Client: The target is a TIGR02450 family Trp-rich protein: MNRLNPRKLLLSKWTAAHPQRREKHFLVTELFCDEEGTVLDIELQAVLTRRCQRLSWQTLQNDSEWRMGWR

The starting nanobody is: QVQLQESGGGLVQAGGSLRLSCAASGNIYRIDGAGWYRQAPGKEREFVAGINDEGTEYADSVKGRFTISRDNAKNTVYLQMNSLKPEDTAVYYCAATLENTAKQYWGQGTQVTVSS

A model of the two together, with the target as the first chain:
């Protein structure tokens, strides 16, 4: 499991372990917080296609699917 | 309560330059990470540039033309925009997180209009 501080995720770089749609490298481009300021979700942007998706930040903790950095 | 305030937008001819500023007032904590985003009419908001302790990132459409920087003493983030093109026309927003909290704060936006 990747050990993460969600407030530090902005601009973090990620590699999908199982790339789909020719999308391997990703950048966290936005954080989404609740009314109390807790980070809930992130916007993850595929570098090649520019496609964005909104995910729970905990999705990136799964190190069988997500690796830190562009590898 | 933290307030982000953008400034520096306006009308400029193609090939010109603007410098946007985003100041975090009412706060004693440093900006942890920050980004600039833009939204043109009829389009979704897109990432333009970001900065954190590890470095900077740029959208491909602005690399080489835009430079993000920050002044921690002033709690201010800047976007230097050079060689502006009509397609850079948009409302530009800043967003930032602070070292003491997971909150992300947004400014109200500043209009940038690039005439051909």
């Amino acid at each position: 499991m990747n050990r993460l501080n969600p407030r530090k995720l902005l601009l973090s770089k990620w590699t999908a372990a199982h790339p789909q749609r020719r999308e391997k490298h990703f950048l966290v481009t936005e954080l989404f917080c609740d009314e109390e300021g807790t980070v809930l979700d992130i916007e993850l942007q595929a570098v090649l296609t520019r496609r964005c998706q909104r995910l729970s930040w905990q999705t990136l903790q799964n190190d069988s699917e997500w690796r830190m950095g562009w590898r | 309560q933290v307030q982000l305030q953008e400034s520096g937008g306006g009308l400029v001819q193609a090939g010109g330059s603007l410098r946007l500023s985003c100041a975090a007032s009412g706060n004693i904590y440093r900006i942890d990470g920050a980004g600039w985003y833009r939204q043109a009419p009829g389009k979704e908001r897109e990432f333009v540039a970001g900065i954190n302790d590890e470095g900077t990132e740029y959208a491909d459409s602005v690399k080489g033309r835009f430079t993000i920087s920050r002044d921690n003493a002033k709690n201010t983030v800047y976007l230097q925009m050079n060689s502006l093109k009509p397609e850079d026309t948009a409302v530009y927003y800043c967003a930032a997180t602070l070292e003491n909290t997971a909150k992300q704060y947004w400014g109200q936006g500043t209009q940038v209009t690039v005439s051909s």

Consultant: All structures and binding changes here are computed predictions, not laboratory measurements.

Client: Numbering each chain sequentially, consider N52H in the binder's CDR2. Does it raise, lower or preserve binding?

Consultant: It lowers predicted binding. N52 hydrogen-bonds to the backbone of target L10 and rests against L11. With histidine, no reliable complex emerges, perhaps because the ring fits poorly there. The starting design remains the parent.

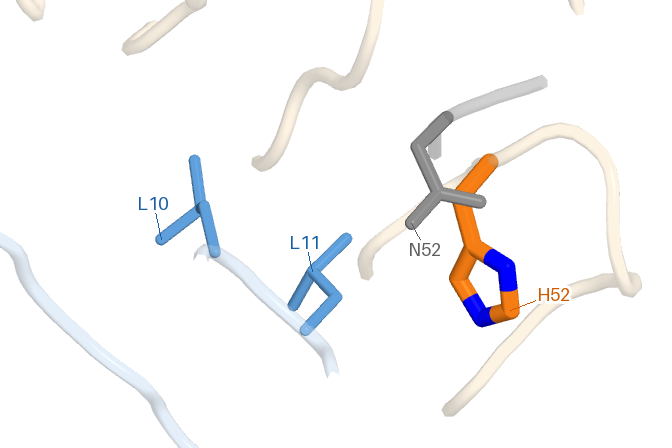
N52H beside target L10 and L11, with the old side chain gray, the new one orange and target residues blue. The close-ups each come from a single predicted structure, whose polar contacts are dashed; the description keeps to bonds found in a majority of the models.

Client: Does A59H, in CDR2, reduce affinity?

Consultant: No, predicted affinity seems steady. A59 has no consistent target contact, and histidine only grazes target R50, apparently adding little. The parent stays.

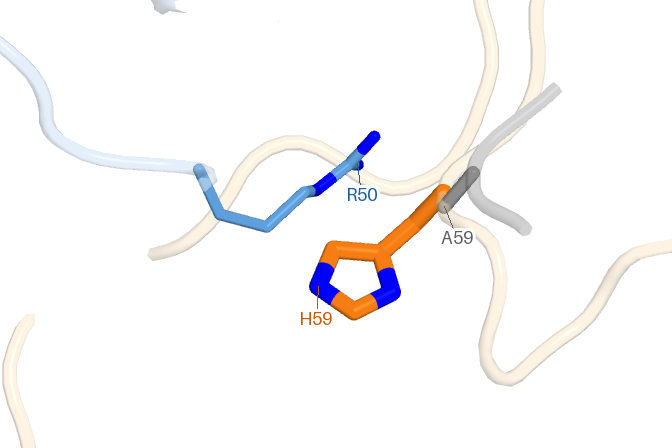
A59H with target R50.

Client: If the parent acquires E57K in CDR2, which way does binding move?

Consultant: Downward, the prediction says. E57 lies against target K13 and L27, forming a salt bridge with K13. Lysine leaves the pose uncertain, possibly through repulsion from K13, and is dropped.

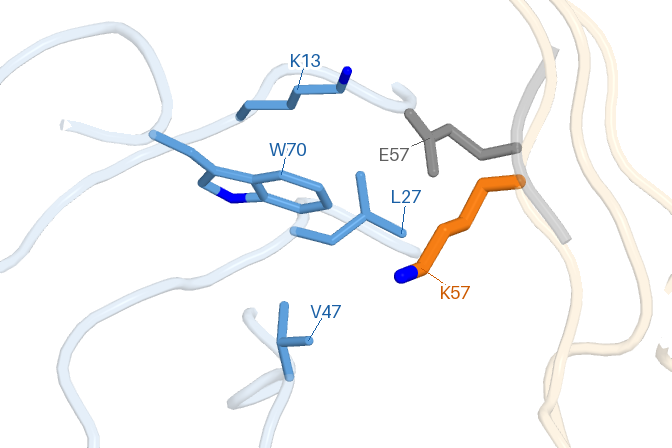
E57K with target K13, L27, V47 and W70.

Client: Consider E57F with A102T in CDR3. What happens to binding?

Consultant: It is predicted to fall, so the parent stands. A102 sits against target R7 and V39, and the double mutant has no dependable placement. Either larger side chain might crowd its site.

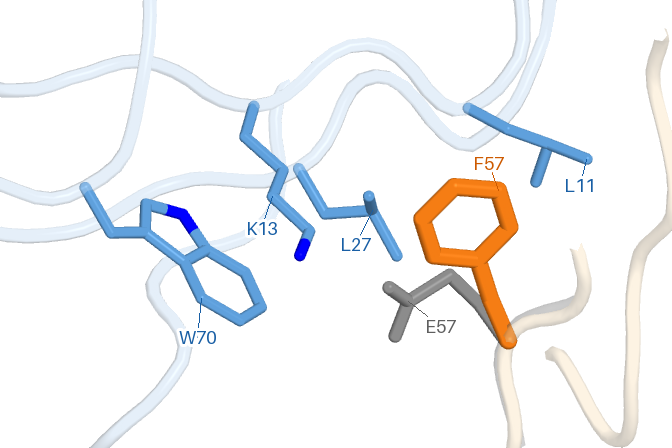
E57F with target L11, K13, L27 and W70.

Client: Does E57V reduce affinity?

Consultant: No, predicted affinity rises greatly, making this the new parent. Valine gives up the salt bridge to target K13 but keeps contact with L27, suggesting that this spot prefers a compact hydrophobic group. Elsewhere, binder Q104 gains contact with target L10, while binder D32 and Y37 lose some packing and N52 loses its hydrogen bond.

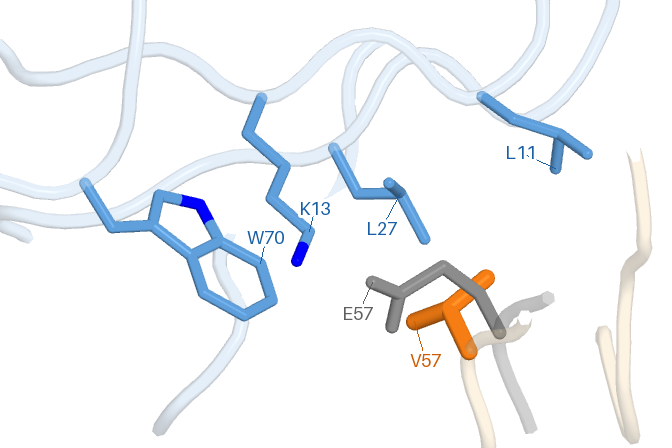
E57V with target L11, K13, L27 and W70.

Client: Suppose CDR3 acquires L98F and K103R. Where does binding go?

Consultant: Upward, by prediction, and both carry forward. K103 only brushes target C33, whereas arginine lies against it and hydrogen-bonds to the backbone of D34 and E35. Its several donors plausibly suit this acidic loop. Neither residue at 98 makes lasting target contact, but this round cannot separate the mutations.

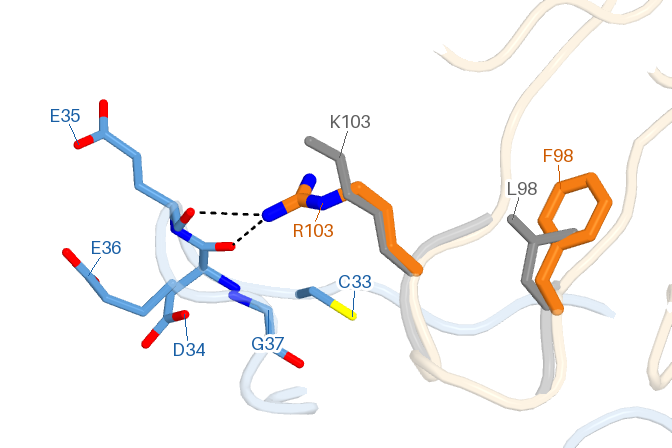
K103R and L98F with target C33 through G37.

Client: Consider T101D and Q104I in CDR3. Do they raise, lower or preserve binding?

Consultant: They sharply lower predicted binding and are discarded. T101 skims target R7, while Q104 contacts target L10 and hydrogen-bonds to the L31 backbone. The variant's pose is unresolved. Isoleucine's side chain cannot make that bond, which may matter, though aspartate could contribute too.

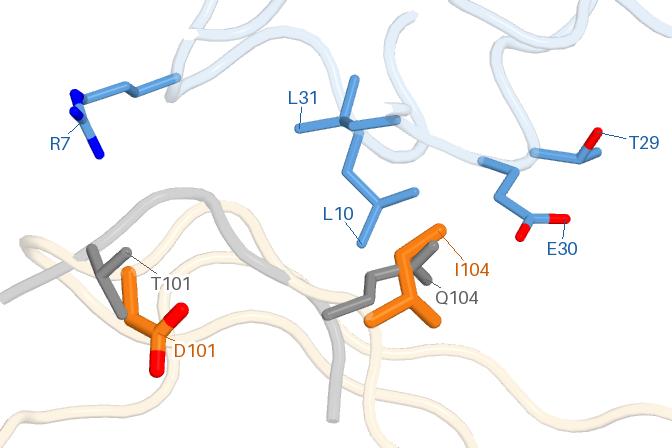
Q104I and T101D with target R7, L10 and T29 through L31.

Client: Does G50P, in CDR2, reduce affinity?

Consultant: Yes, predicted affinity drops steeply, so glycine stays. G50 lies just within reach of target L11, and the proline variant finds no convincing placement. Proline may crowd the site or distort the binder's strand.

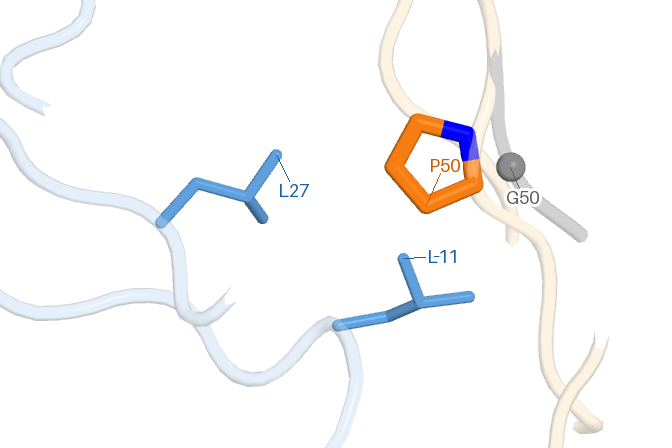
G50P laid onto the parent's pose, with target L11 and L27.

Client: If CDR1 acquires D32R and G33A, which way does binding move?

Consultant: Upward in the prediction, and both join the parent. Position 32 trades a salt bridge with target K8 for packing along R7 and K8, despite the like charge of R7 nearby. A33 reaches target L10, where glycine has no stable contact. The added packing may outweigh repulsion, though neither mutation is tested alone.

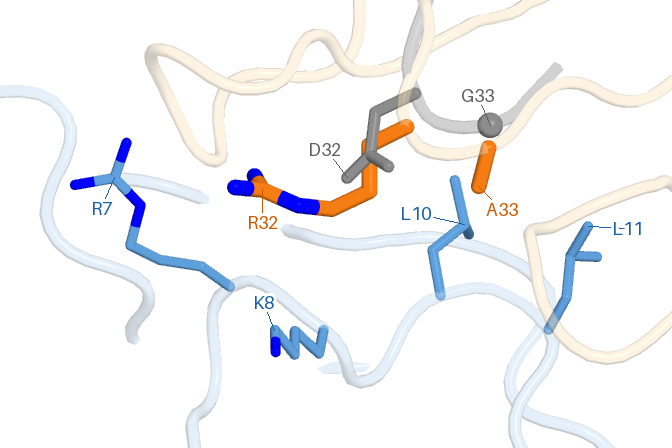
D32R and G33A with target R7, K8, L10 and L11.

Client: Consider G50R. What does it do to binding?

Consultant: It greatly lowers predicted binding and is not kept. Glycine's light touch on target L11 gives way to an uncertain pose. Taken with proline, this suggests there is little room here.

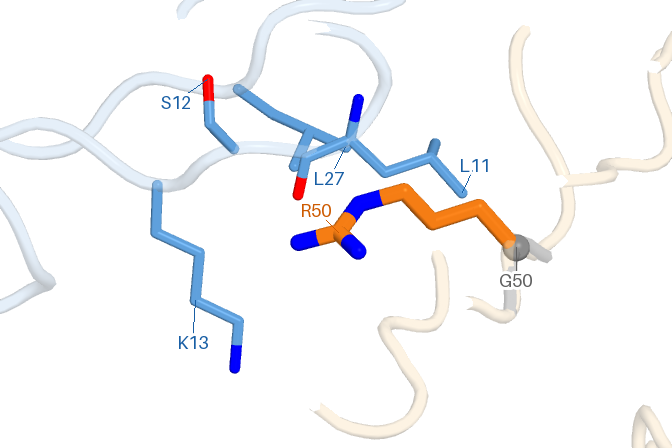
G50R laid onto the parent's pose, with target L11, S12, K13 and L27.

Client: Do R32F and V57I together reduce affinity?

Consultant: Yes, modelled affinity seems to decrease, and the parent holds. F32 keeps arginine's contact with target K8 but loses R7. V57 contacts target L27 and W70 in this parent, while isoleucine meets L11, K13 and L27. Either losing R7 or adding bulk at 57 could be responsible.

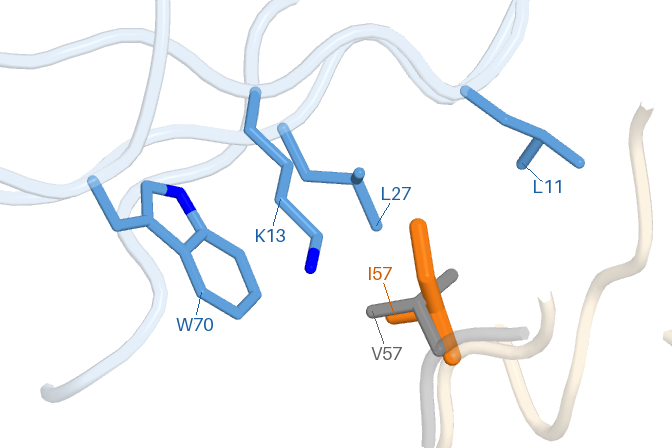
V57I with target L11, K13, L27 and W70.

Client: Suppose CDR1 acquires Y29R. Where does binding go?

Consultant: Upward, as computed, giving a new parent. Neither residue at 29 consistently touches the target. Elsewhere, binder A33 gains contact with target L11, and binder R103 with target C33, while hydrogen bonds from binder N100 to target R7 and binder R103 to target E35 disappear. These shifts do not clearly explain the gain.

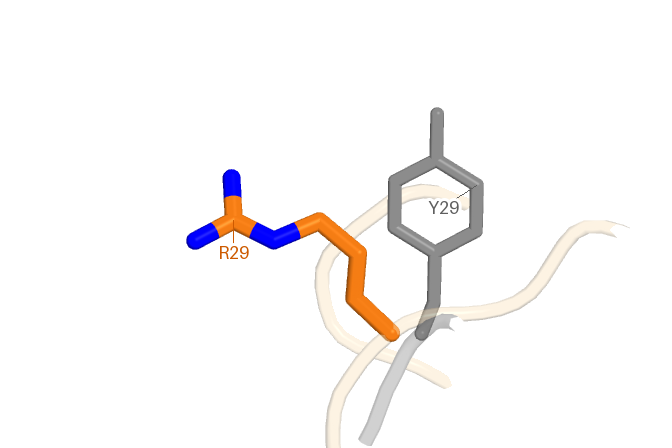
Y29R, with no target residue close enough to draw.

Client: Consider A34I in CDR1 with R103Y. Is binding raised, lowered or preserved?

Consultant: Greatly lowered, by prediction, so neither is kept. Position 34 grazes target L11 either way. Tyrosine loses arginine's hydrogen bond to the target D34 backbone and scarcely reaches C33. That may be the cost, though isoleucine could also disturb the binder's core. New hydrogen bonds from binder N52 to target L10 and L11 evidently do not compensate.

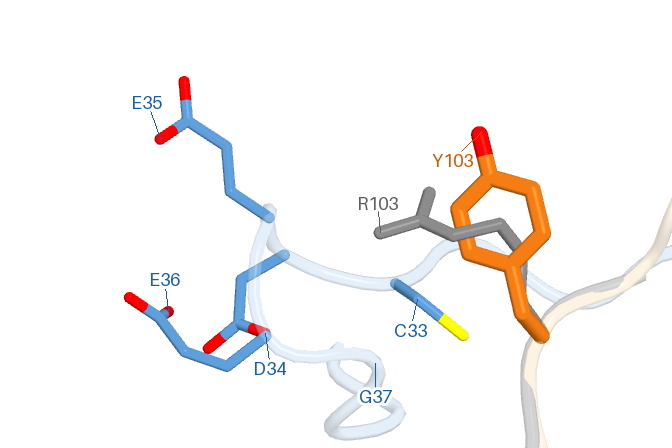
R103Y with target C33 through G37.

Client: Do R32N and T101N reduce affinity?

Consultant: Yes, predicted affinity declines, and the parent stays. N32 retains arginine's hydrogen bond to the target R7 backbone but not its packing along R7 and K8. N101 loses threonine's faint contact with R7. Length at 32 may matter, although the effects are entangled.

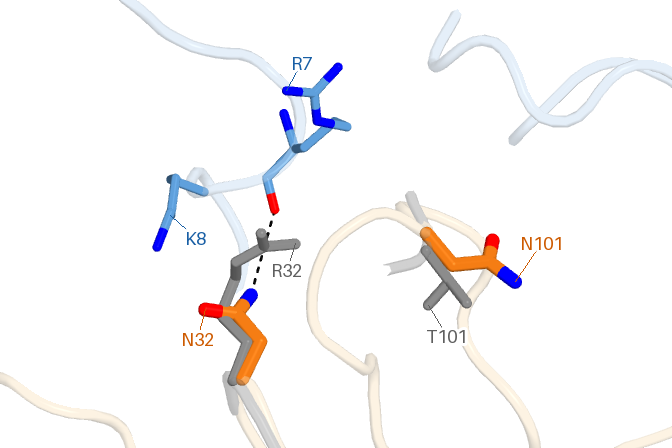
R32N and T101N with target R7 and K8.

Client: If CDR3 acquires N100R, which way does binding move?

Consultant: Probably nowhere, as the prediction is flat. Both side chains merely brush target R7, suggesting a peripheral position. The parent keeps N100.

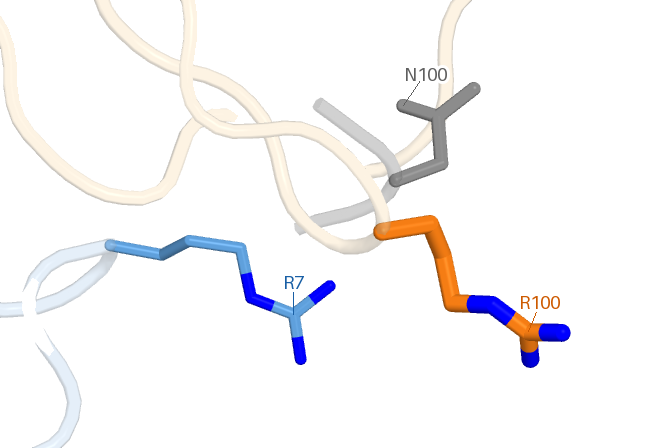
N100R with target R7.

Client: Consider I51F and N52Y in CDR2. What happens to binding?

Consultant: It is predicted to fall sharply, and both are dropped. The two positions still skim target L11, but 52 no longer reaches L10. Binder R32 also loses its hydrogen bond and packing with target R7, and binder A33 loses target L11. One or both rings may displace neighbouring CDR1.

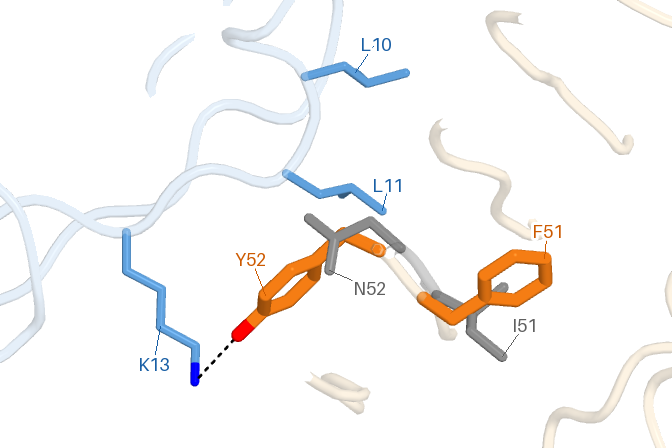
N52Y and I51F with target L10, L11 and K13.

Client: Which design comes out best overall?

Consultant: The one carrying Y29R, D32R, G33A, E57V, L98F and K103R, which is predicted to bind far better than the start: QVQLQESGGGLVQAGGSLRLSCAASGNIRRIRAAGWYRQAPGKEREFVAGINDEGTVYADSVKGRFTISRDNAKNTVYLQMNSLKPEDTAVYYCAATFENTARQYWGQGTQVTVSS

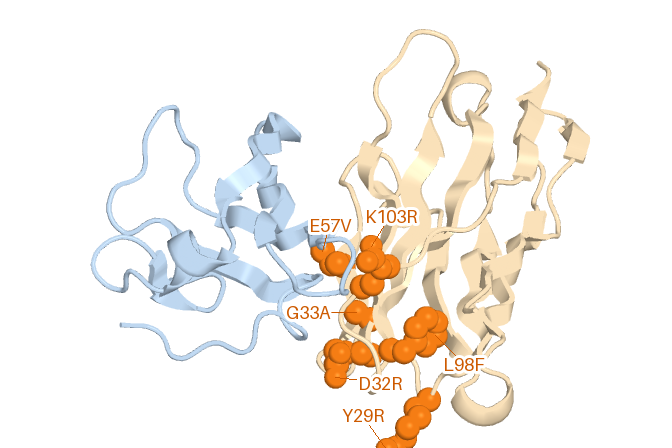
The final complex, with the target pale blue, the binder pale orange and side chains that differ from the start as orange spheres.

Client: What does this target want from a binder?

Consultant: The predictions favor compact side chains facing the target's L10, L11 and L27: valine at binder position 57, the clearest single gain, glycine at 50 and perhaps alanine at 33. They also favor designs with arginine at 32, along target R7 and K8, and at 103, against target C33 and the D34 backbone, though each arrives with a second mutation. Arginine at 29 helps for unclear reasons.

Binder Q104 appears worth keeping for its hydrogen bond to the target L31 backbone. The unmutated framework also carries much of the modelled interface: Y37 hydrogen-bonds to the target T29 backbone, F47 covers target L11, L27 and T29, and W106 rests on target E30. Binder R45 and E46 form salt bridges with target E30 and R50, respectively.

The predictions disfavor proline or arginine at 50, histidine at 52 and lysine at 57. Paired mutations also caution against tyrosine at 52, larger hydrophobic groups at 57, and giving up the hydrogen bonds made by 103 and 104.